A tyrosine on a helix near the N terminus stood out in this binding site, a large aromatic ring with both hydrophobic and charged neighbours. It belonged to the target, a restriction system protein from Limosilactobacillus containing an Mrr-like N-terminal domain.

Target sequence, possibly a single domain: MFEYENLPRDKKEDYLELAILKYLQIVQEPVERAQVLAYLSEHDIFLPHEEFEPNSNGTDLKIKPRFSFALTSLEHAGLIYHPQHGIMALTDLGNKVRTSDTHIVKELVRSGWRKYNANKDKK

Starting minibinder, 64 residues: MTEEEKFEYFLKEAKKMAADPSVPLDFTDEELEKIVRHLMKKGARTVEIINFNAELYYGVFKNQ

The two are predicted to dock like this:
């Protein structure tokens, strides 16, 4: 069985994207970031408890930088959106993709980042 | 319920999830037994937790 802490960075990002997406597909309503983190801390067995401890500064959880990047990736992929600051929801596409189809989610994330990066250069 | 009875119950429910025709997960019986036992050892105590984690394991590590 795998250990999350030993995964390379890109696999940790893939894992968090799928975990977040799966939770949103279960809850079927807009949620705060804190609700997502609370759910994962209580239900995700593969995430070590240390990820939900404060960082060395005590200002944020250790998972926050990677969690935030995963949310941005899902948004660039067109799978989530933010109806209000700090609140996320599934798009129609986000509700349709299957978390068991890792290849599809990965391609959407890659394409979304590529599009974002290309538009940023031309604006 | 004994630990053996809990395992059998969780395994039965995980098999139902994996056999769901809308989202079939291609686990062998041995693979599913191993992951259910692993999750119970790590403190999983509900069908919801077992199934959430088994599906994530499939997506990230089994189905590549």
């Amino acid at each position: 069985m795998f250990e999350y802490e030993n995964l390379p960075r890109d696999k940790k990002e893939d894992y968090l994207e799928l975990a977040i997406l799966k939770y949103l597909q279960i809850v079927q309503e807009p949620v705060e970031r804190a609700q997502v983190l609370a759910y994962l801390s209580e239900h995700d067995i593969f995430l070590p408890h240390e990820e939900f401890e404060p960082n060395s500064n005590g200002t944020d959880l250790k998972i926050k930088p990677r969690f935030s990047f995963a949310l941005t990736s899902l948004e660039h992929a067109g799978l989530i959106y933010h109806p209000q600051h700090g609140i996320m929801a599934l798009t129609d596409l986000g509700n349709k993709v299957r978390t068991s189809d890792t290849h599809i989610v990965k391609e959407l994330v890659r394409s979304g980042w590529r599009k974002y990066n290309a538009n940023k250069d031309k604006k | 319920m004994t630990e053996e009875e809990k395992f059998e119950y969780f395994l039965k429910e995980a098999k139902k999830m994996a056999a769901d025709p809308s989202v079939p997960l291609d686990f062998t019986d041995e693979e599913l037994e191993k992951i259910v036992r692993h999750l119970m050892k790590k403190g999983a105590r509900t069908v919801e937790i077992i199934n959430f984690n088994a599906e994530l394991y499939y997506g990230v590590f089994k189905n590549q």

All structures and binding outcomes described here were computed, not measured.

The binder met the target mainly through its third helix, where Leu56 and Val60 lay against that tyrosine, Tyr15. Its second helix rested on the target's Met1, Ile45 and Phe46. A script chose the binder mutations, and each variant was built on and compared with the best design so far, called the parent.

## Variant 1: I49Y and N53L

With I49Y and N53L, the design came out far behind in the prediction. In the parent's third helix, Ile49 touched the target's His43 and Ile45, while Asn53 hydrogen-bonded to the backbone of both. Leucine's side chain cannot form such bonds, and tyrosine may have been too bulky. The variant could not be placed reliably on the target, so both explanations remained inferences.

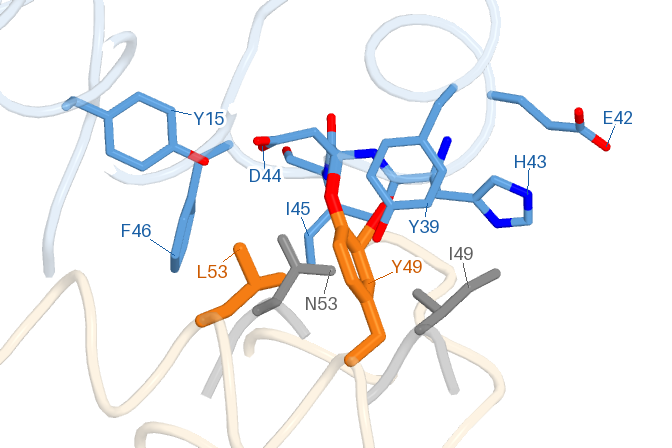
N53L and I49Y, with old side chains in gray, new ones in orange, and target residues including His43, Ile45 and Phe46 in blue. Here and below, any dashes link polar atoms that lie close in one sampled model; the text goes by what most predictions agree on, which may be fewer bonds.

## Variant 2: N53V and L56V

N53V and L56V left the variant far behind the parent in the prediction. The binder's Leu56 had reached the target's Tyr15, Leu18 and Ala19, but now no dependable binding arrangement emerged. Valine is short, nonpolar and poorly suited to helices, so lost reach, lost Asn53 hydrogen bonds or a weakened helix could all have contributed.

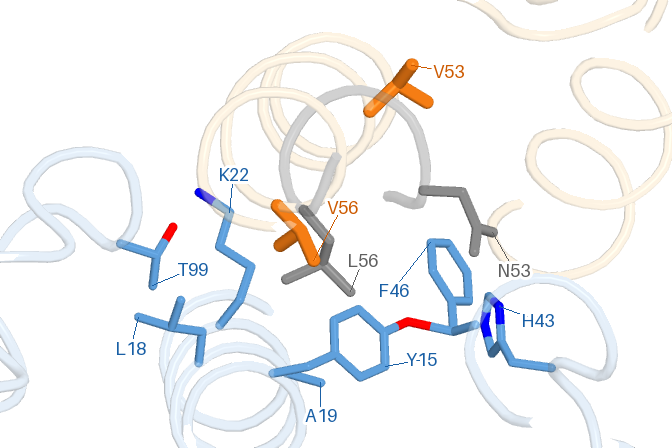
L56V and N53V beside the target's Tyr15, Leu18, Ala19, His43 and Phe46.

## Variant 3: I49Q

The single mutation I49Q came out ahead in the prediction and was carried forward. Glutamine kept isoleucine's contact with the target's His43, gave up Ile45 and added a hydrogen bond to the backbone of Glu42. Its flexible amide probably suited the end of this target helix, where backbone groups can lack partners.

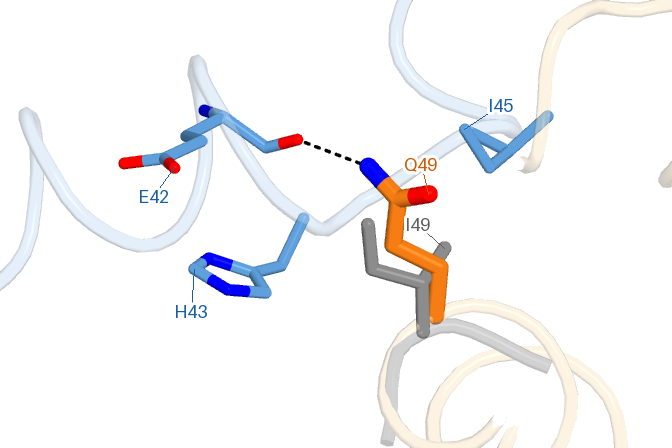
I49Q with the target's Glu42, His43 and Ile45.

## Variant 4: V60K

V60K fell behind in the prediction. Late in the binder's third helix, valine had rested on the target's Tyr15. Lysine lost that contact and brought a positive charge near the target's Lys11, apparently trading hydrophobic packing for repulsion.

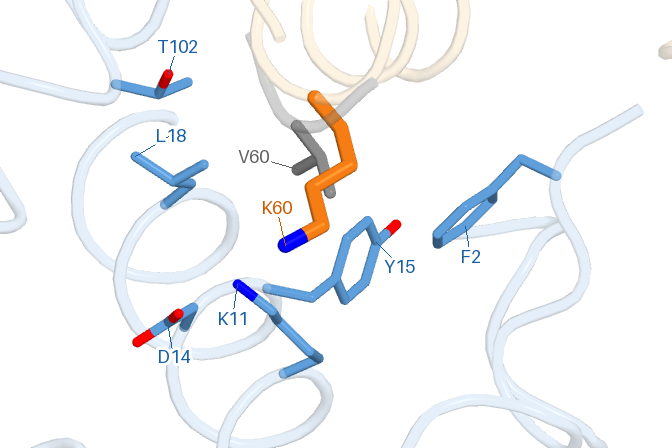
V60K near the target's Lys11, Asp14 and Tyr15.

## Variant 5: E48T, Q49I and G59L

The prediction put the combination of E48T, Q49I and G59L far behind. Each mutation removed a hydrogen bond from the third helix to the target: Glu48's to Tyr39, Gln49's to Glu42, and the Gly59 backbone's to Thr102. The new Leu59 lay against the target's Thr99, Ser100 and Thr102, but packing was lost elsewhere. Undoing I49Q likely explained part of the drop.

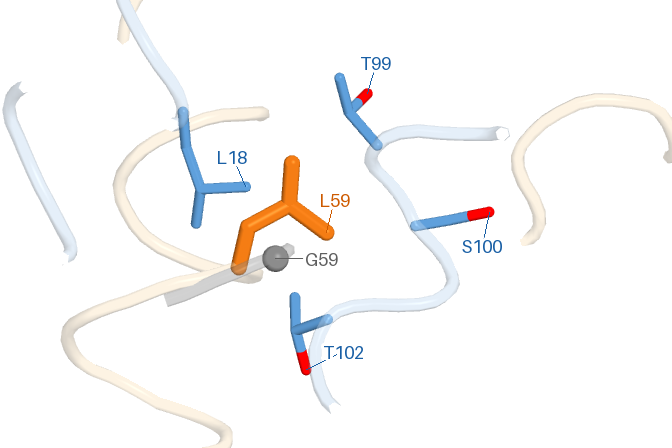
G59L among the target's Thr99, Ser100 and Thr102.

## Variant 6: E48I and F52I

E48I paired with F52I came out far behind in the prediction. The binder's Phe52 had spanned the target's Lys22, Ile26, Tyr39, Leu40 and Asp44, whereas isoleucine only grazed the first three. Binder Ile48 found no lasting partner, and nearby Gln49 and Asn53 each lost a hydrogen bond to the target backbone. A broad ring may have helped seat this whole stretch of helix, though its removal was not tested alone.

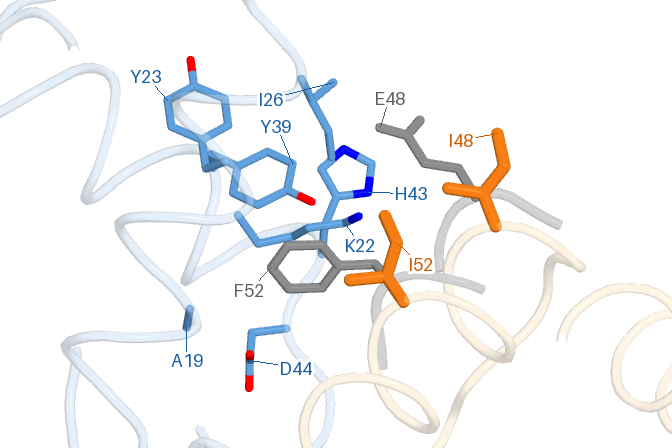
F52I and E48I facing the target's Lys22, Ile26, Tyr39 and His43.

## Variant 7: S22E and V60F

Together, S22E and V60F moved the design ahead in the prediction, and both were kept. Where valine had touched only the target's Tyr15, Phe60 also reached Phe2, Leu7, Lys11, Asp14 and Leu18. In a binder loop, Ser22 had no stable contact in this parent, and Glu22 merely brushed the target's Arg98. The contacts suggested that the ring filled an underused pocket, although the two mutations were not separated.

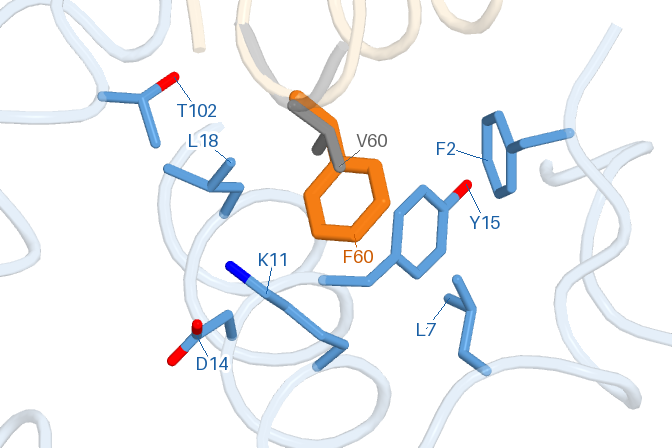
V60F with the target's Phe2, Leu7, Lys11, Asp14, Tyr15 and Leu18.

## Variant 8: H38N and F60Q

A variant carrying H38N and F60Q came out behind in the prediction. On the binder's second helix, Asn38 touched the target's Met1 as histidine had. Gln60, however, retained only the target's Tyr15 from the ring's wide set of partners. A slender polar side chain was probably a poor filler for this largely hydrophobic pocket.

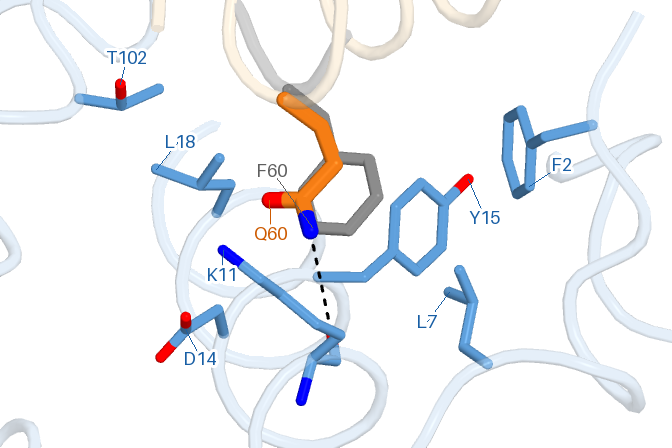
F60Q beside the target's Phe2, Leu7, Tyr15 and Leu18.

## Variant 9: E22F, K42Y and N53M

E22F, K42Y and N53M sent the design far behind in the prediction. In the parent, Glu22 had skimmed the target's Arg98, and Lys42 in the second helix had leaned on its Ile45. The variant gave no trustworthy complex for comparison. Methionine, like leucine and valine before it, could not supply Asn53's hydrogen bonds, making their loss a plausible common cause.

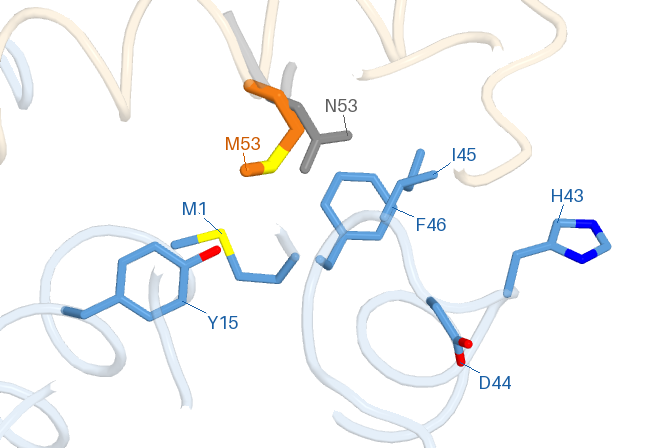
N53M near the target's His43, Asp44, Ile45 and Phe46.

## Variant 10: F52Y and E55Q

F52Y with E55Q came out ahead in the prediction and gave the next parent. Tyr52 preserved much of the ring's packing, losing the target's Ile26 and Leu40 but hydrogen-bonding to the backbone of its Ala19. Gln55 replaced a salt bridge to the target's Lys22 with a hydrogen bond, and binder Glu22 gained a backbone hydrogen bond to target Arg98. A hydroxyl that found a partner may have helped, but neither mutation could be credited alone.

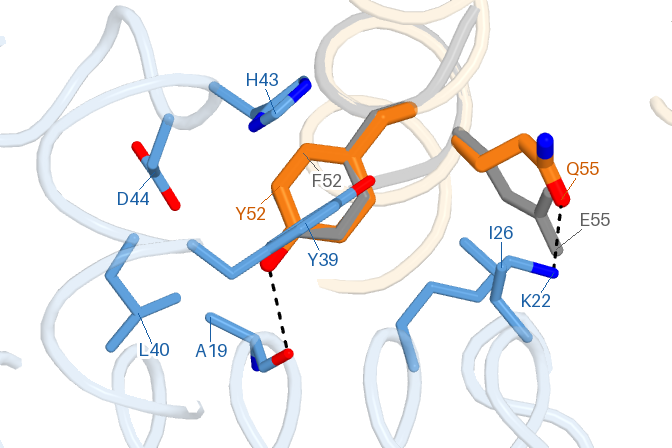
F52Y and E55Q with the target's Ala19, Lys22, Tyr39 and Asp44.

## Variant 11: K42M and Q49S

The prediction placed K42M plus Q49S behind the parent. Met42 lay on the target's Ile45 as lysine had. Ser49 lost the bond to the target's Glu42 backbone and scarcely reached His43, which also lost contact with the binder's Glu48. Serine is polar but was probably too short to stand in for glutamine.

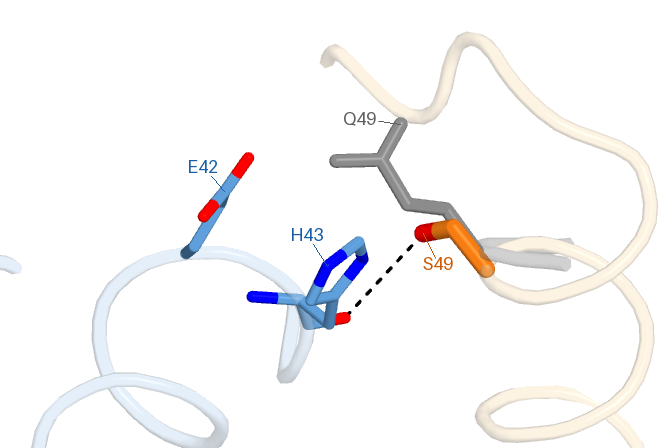
Q49S opposite the target's Glu42 and His43.

## Variant 12: K42Y and F60H

Combining K42Y and F60H put the variant far behind in the prediction. Tyr42 made only glancing contact with the target's Glu3 and Ile45, and His60 kept just the target's Phe2. Backbone hydrogen bonds to target Arg98 and Thr102 also disappeared. Histidine's smaller, more polar ring seemed a poor substitute for phenylalanine, though Tyr42 may have shared the blame.

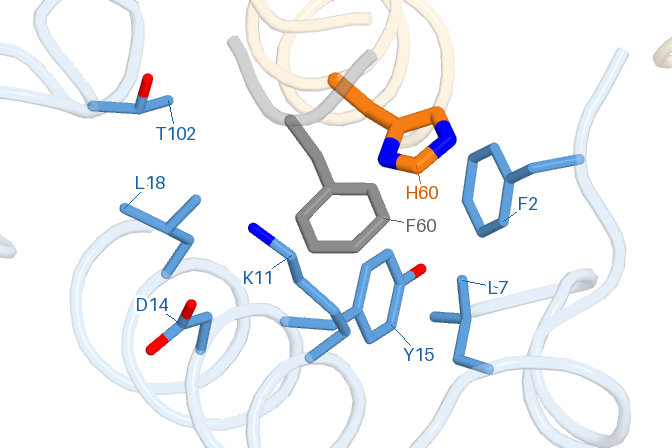
F60H among the target's Phe2, Leu7, Tyr15 and Leu18.

## Variant 13: A44M and Q64S

A44M and Q64S, both in binder loops, came out far behind in the prediction. Met44 kept alanine's contact with the target's Ile45, and the terminal residue stayed marginal. Some contacts appeared elsewhere, but binder Leu39, Lys42 and Glu48 lost packing against target Phe46, Ile45 and His43, respectively. Methionine may have crowded its neighbours, yet the contacts did not clearly explain so large a drop.

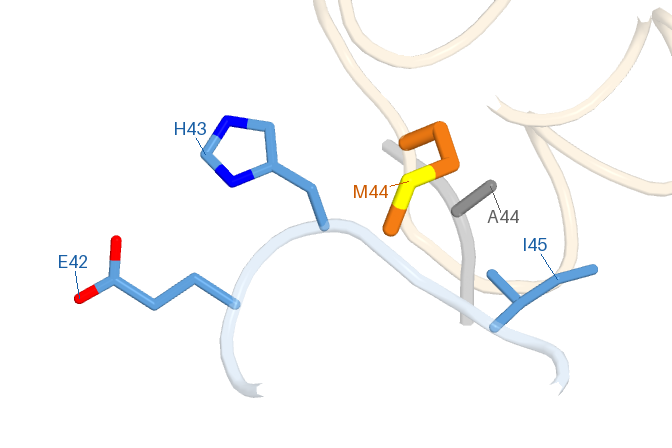
A44M next to the target's Glu42, His43 and Ile45.

## Variant 14: L56I

On its own, L56I landed behind in the prediction. Isoleucine held the target's Tyr15 and picked up Lys22 but lost Leu18 and Ala19. The binder's Tyr52 also switched its hydrogen bond from target Ala19 to Asp44. Because leucine and isoleucine are isomers, shape was the likely cause: branching nearer the backbone changes where a side chain can reach.

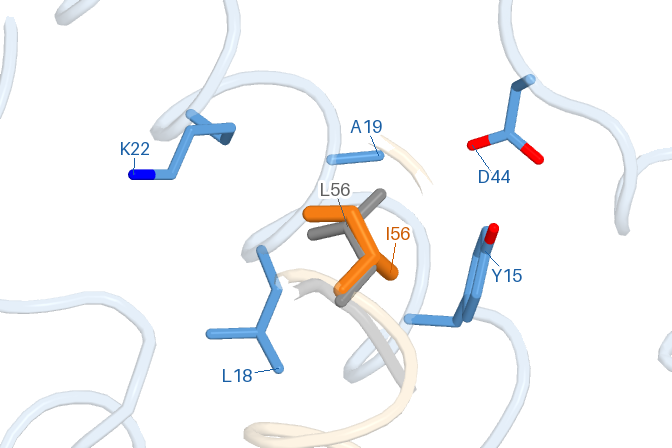
L56I with the target's Tyr15, Leu18, Ala19 and Lys22.

## Variant 15: K34E, I35L and F61V

K34E, I35L and F61V came out ahead in the prediction, and all three entered the parent. On the second helix, Glu34 settled against the target's Met1, which lysine had only brushed. Leu35 and Val61 maintained their predecessors' contacts with target Met1 and Phe2. Elsewhere, binder Lys42 gained a salt bridge to target Glu3, and binder Leu56 reached target Lys22. The benefit may therefore have come from a small resettling of the interface.

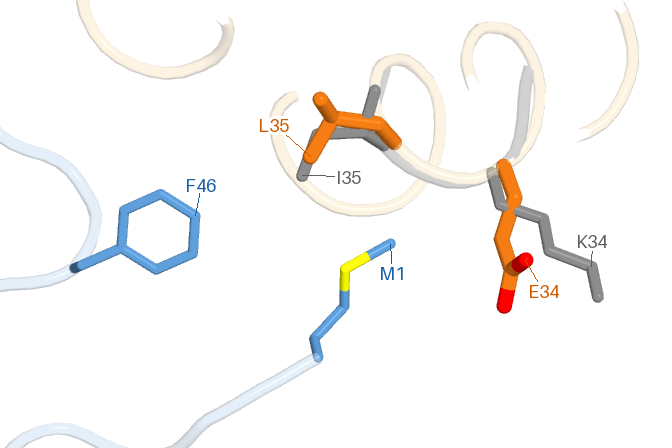
I35L and K34E near the target's Met1 and Phe46.

## Variant 16: Q55E and F60V

Restoring two starting residues through Q55E and F60V left the design far behind in the prediction. Glu55 recovered its salt bridge to the target's Lys22, while binder Leu56 lost touch with that lysine. Val60 reached only the target's Phe2 and Tyr15. The charge pair apparently could not offset an underfilled pocket.

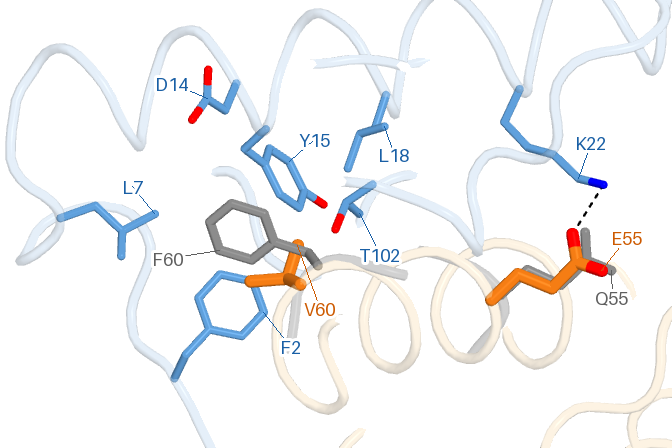
F60V and Q55E beside the target's Phe2, Tyr15, Leu18 and Lys22.

## Variant 17: Q49M, Q55D and L56R

With Q49M, Q55D and L56R, the variant came out far behind in the prediction. Met49 lost the bond to the target's Glu42. Asp55 paired with target Lys22, Arg56 hydrogen-bonded to the backbone of target Leu18, and both bonded to target Thr99. However, position 56 no longer touched target Tyr15, and the salt bridge to target Glu3 vanished. The new polar contacts probably failed to repay these losses and the cost of placing a charge on a hydrophobic patch.

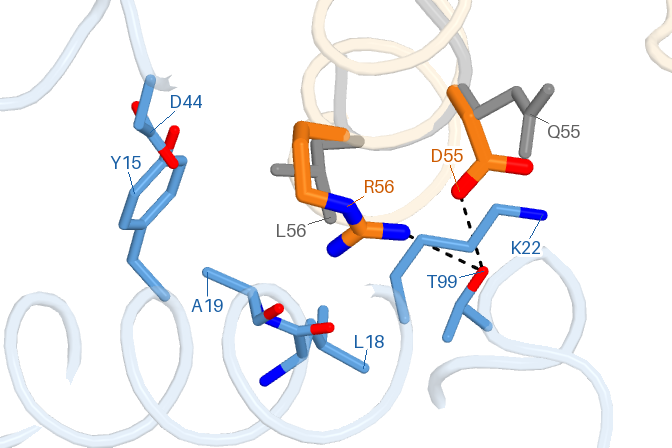
L56R and Q55D with the target's Tyr15, Leu18, Lys22 and Thr99.

## The resulting design

Variant 15 was the best overall and came out far ahead of the starting design in the prediction, with a confidently modelled interface. It carried S22E, K34E, I35L, I49Q, F52Y, E55Q, V60F and F61V.

Final sequence: MTEEEKFEYFLKEAKKMAADPEVPLDFTDEELEELVRHLMKKGARTVEQINYNAQLYYGFVKNQ

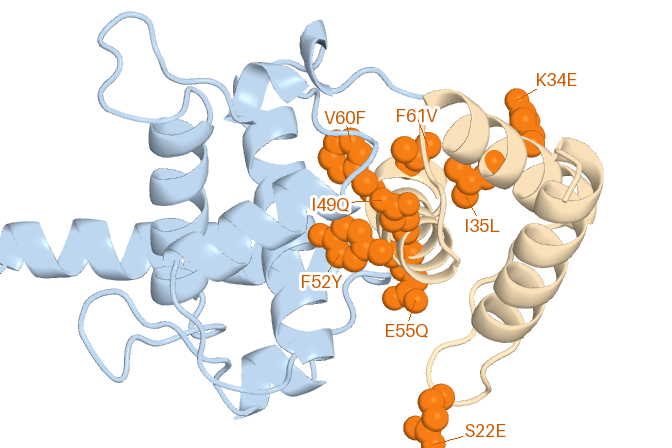
The whole final complex, with the target in pale blue, the binder in pale orange and side chains that differ from the start as orange spheres.

The predictions favored a binder whose third helix combined fitted hydrophobic side chains with hydrogen bonds to the target's backbone. Around the target's Tyr15, they preferred phenylalanine at binder position 60 and leucine at 56. Along the target's Glu42 to Ile45, they preferred amides: glutamine at binder position 49 and asparagine at 53. Binder Tyr52 and Gln55 were favored as a pair beside the target's Ala19 and Lys22, while the second helix covered the target's Met1 and offered Lys42 to its Glu3.

The predictions disfavored smaller or polar residues at binder position 60, especially a positive charge near the target's Lys11. They also went against beta-branched or charged residues at binder position 56, nonpolar replacements at 53, short or hydrophobic ones at 49, loss of the ring at 52, and added bulk at 44 or 59. Only I49Q, V60K and L56I were tested singly, so the other preferences rested on mutations made in combination.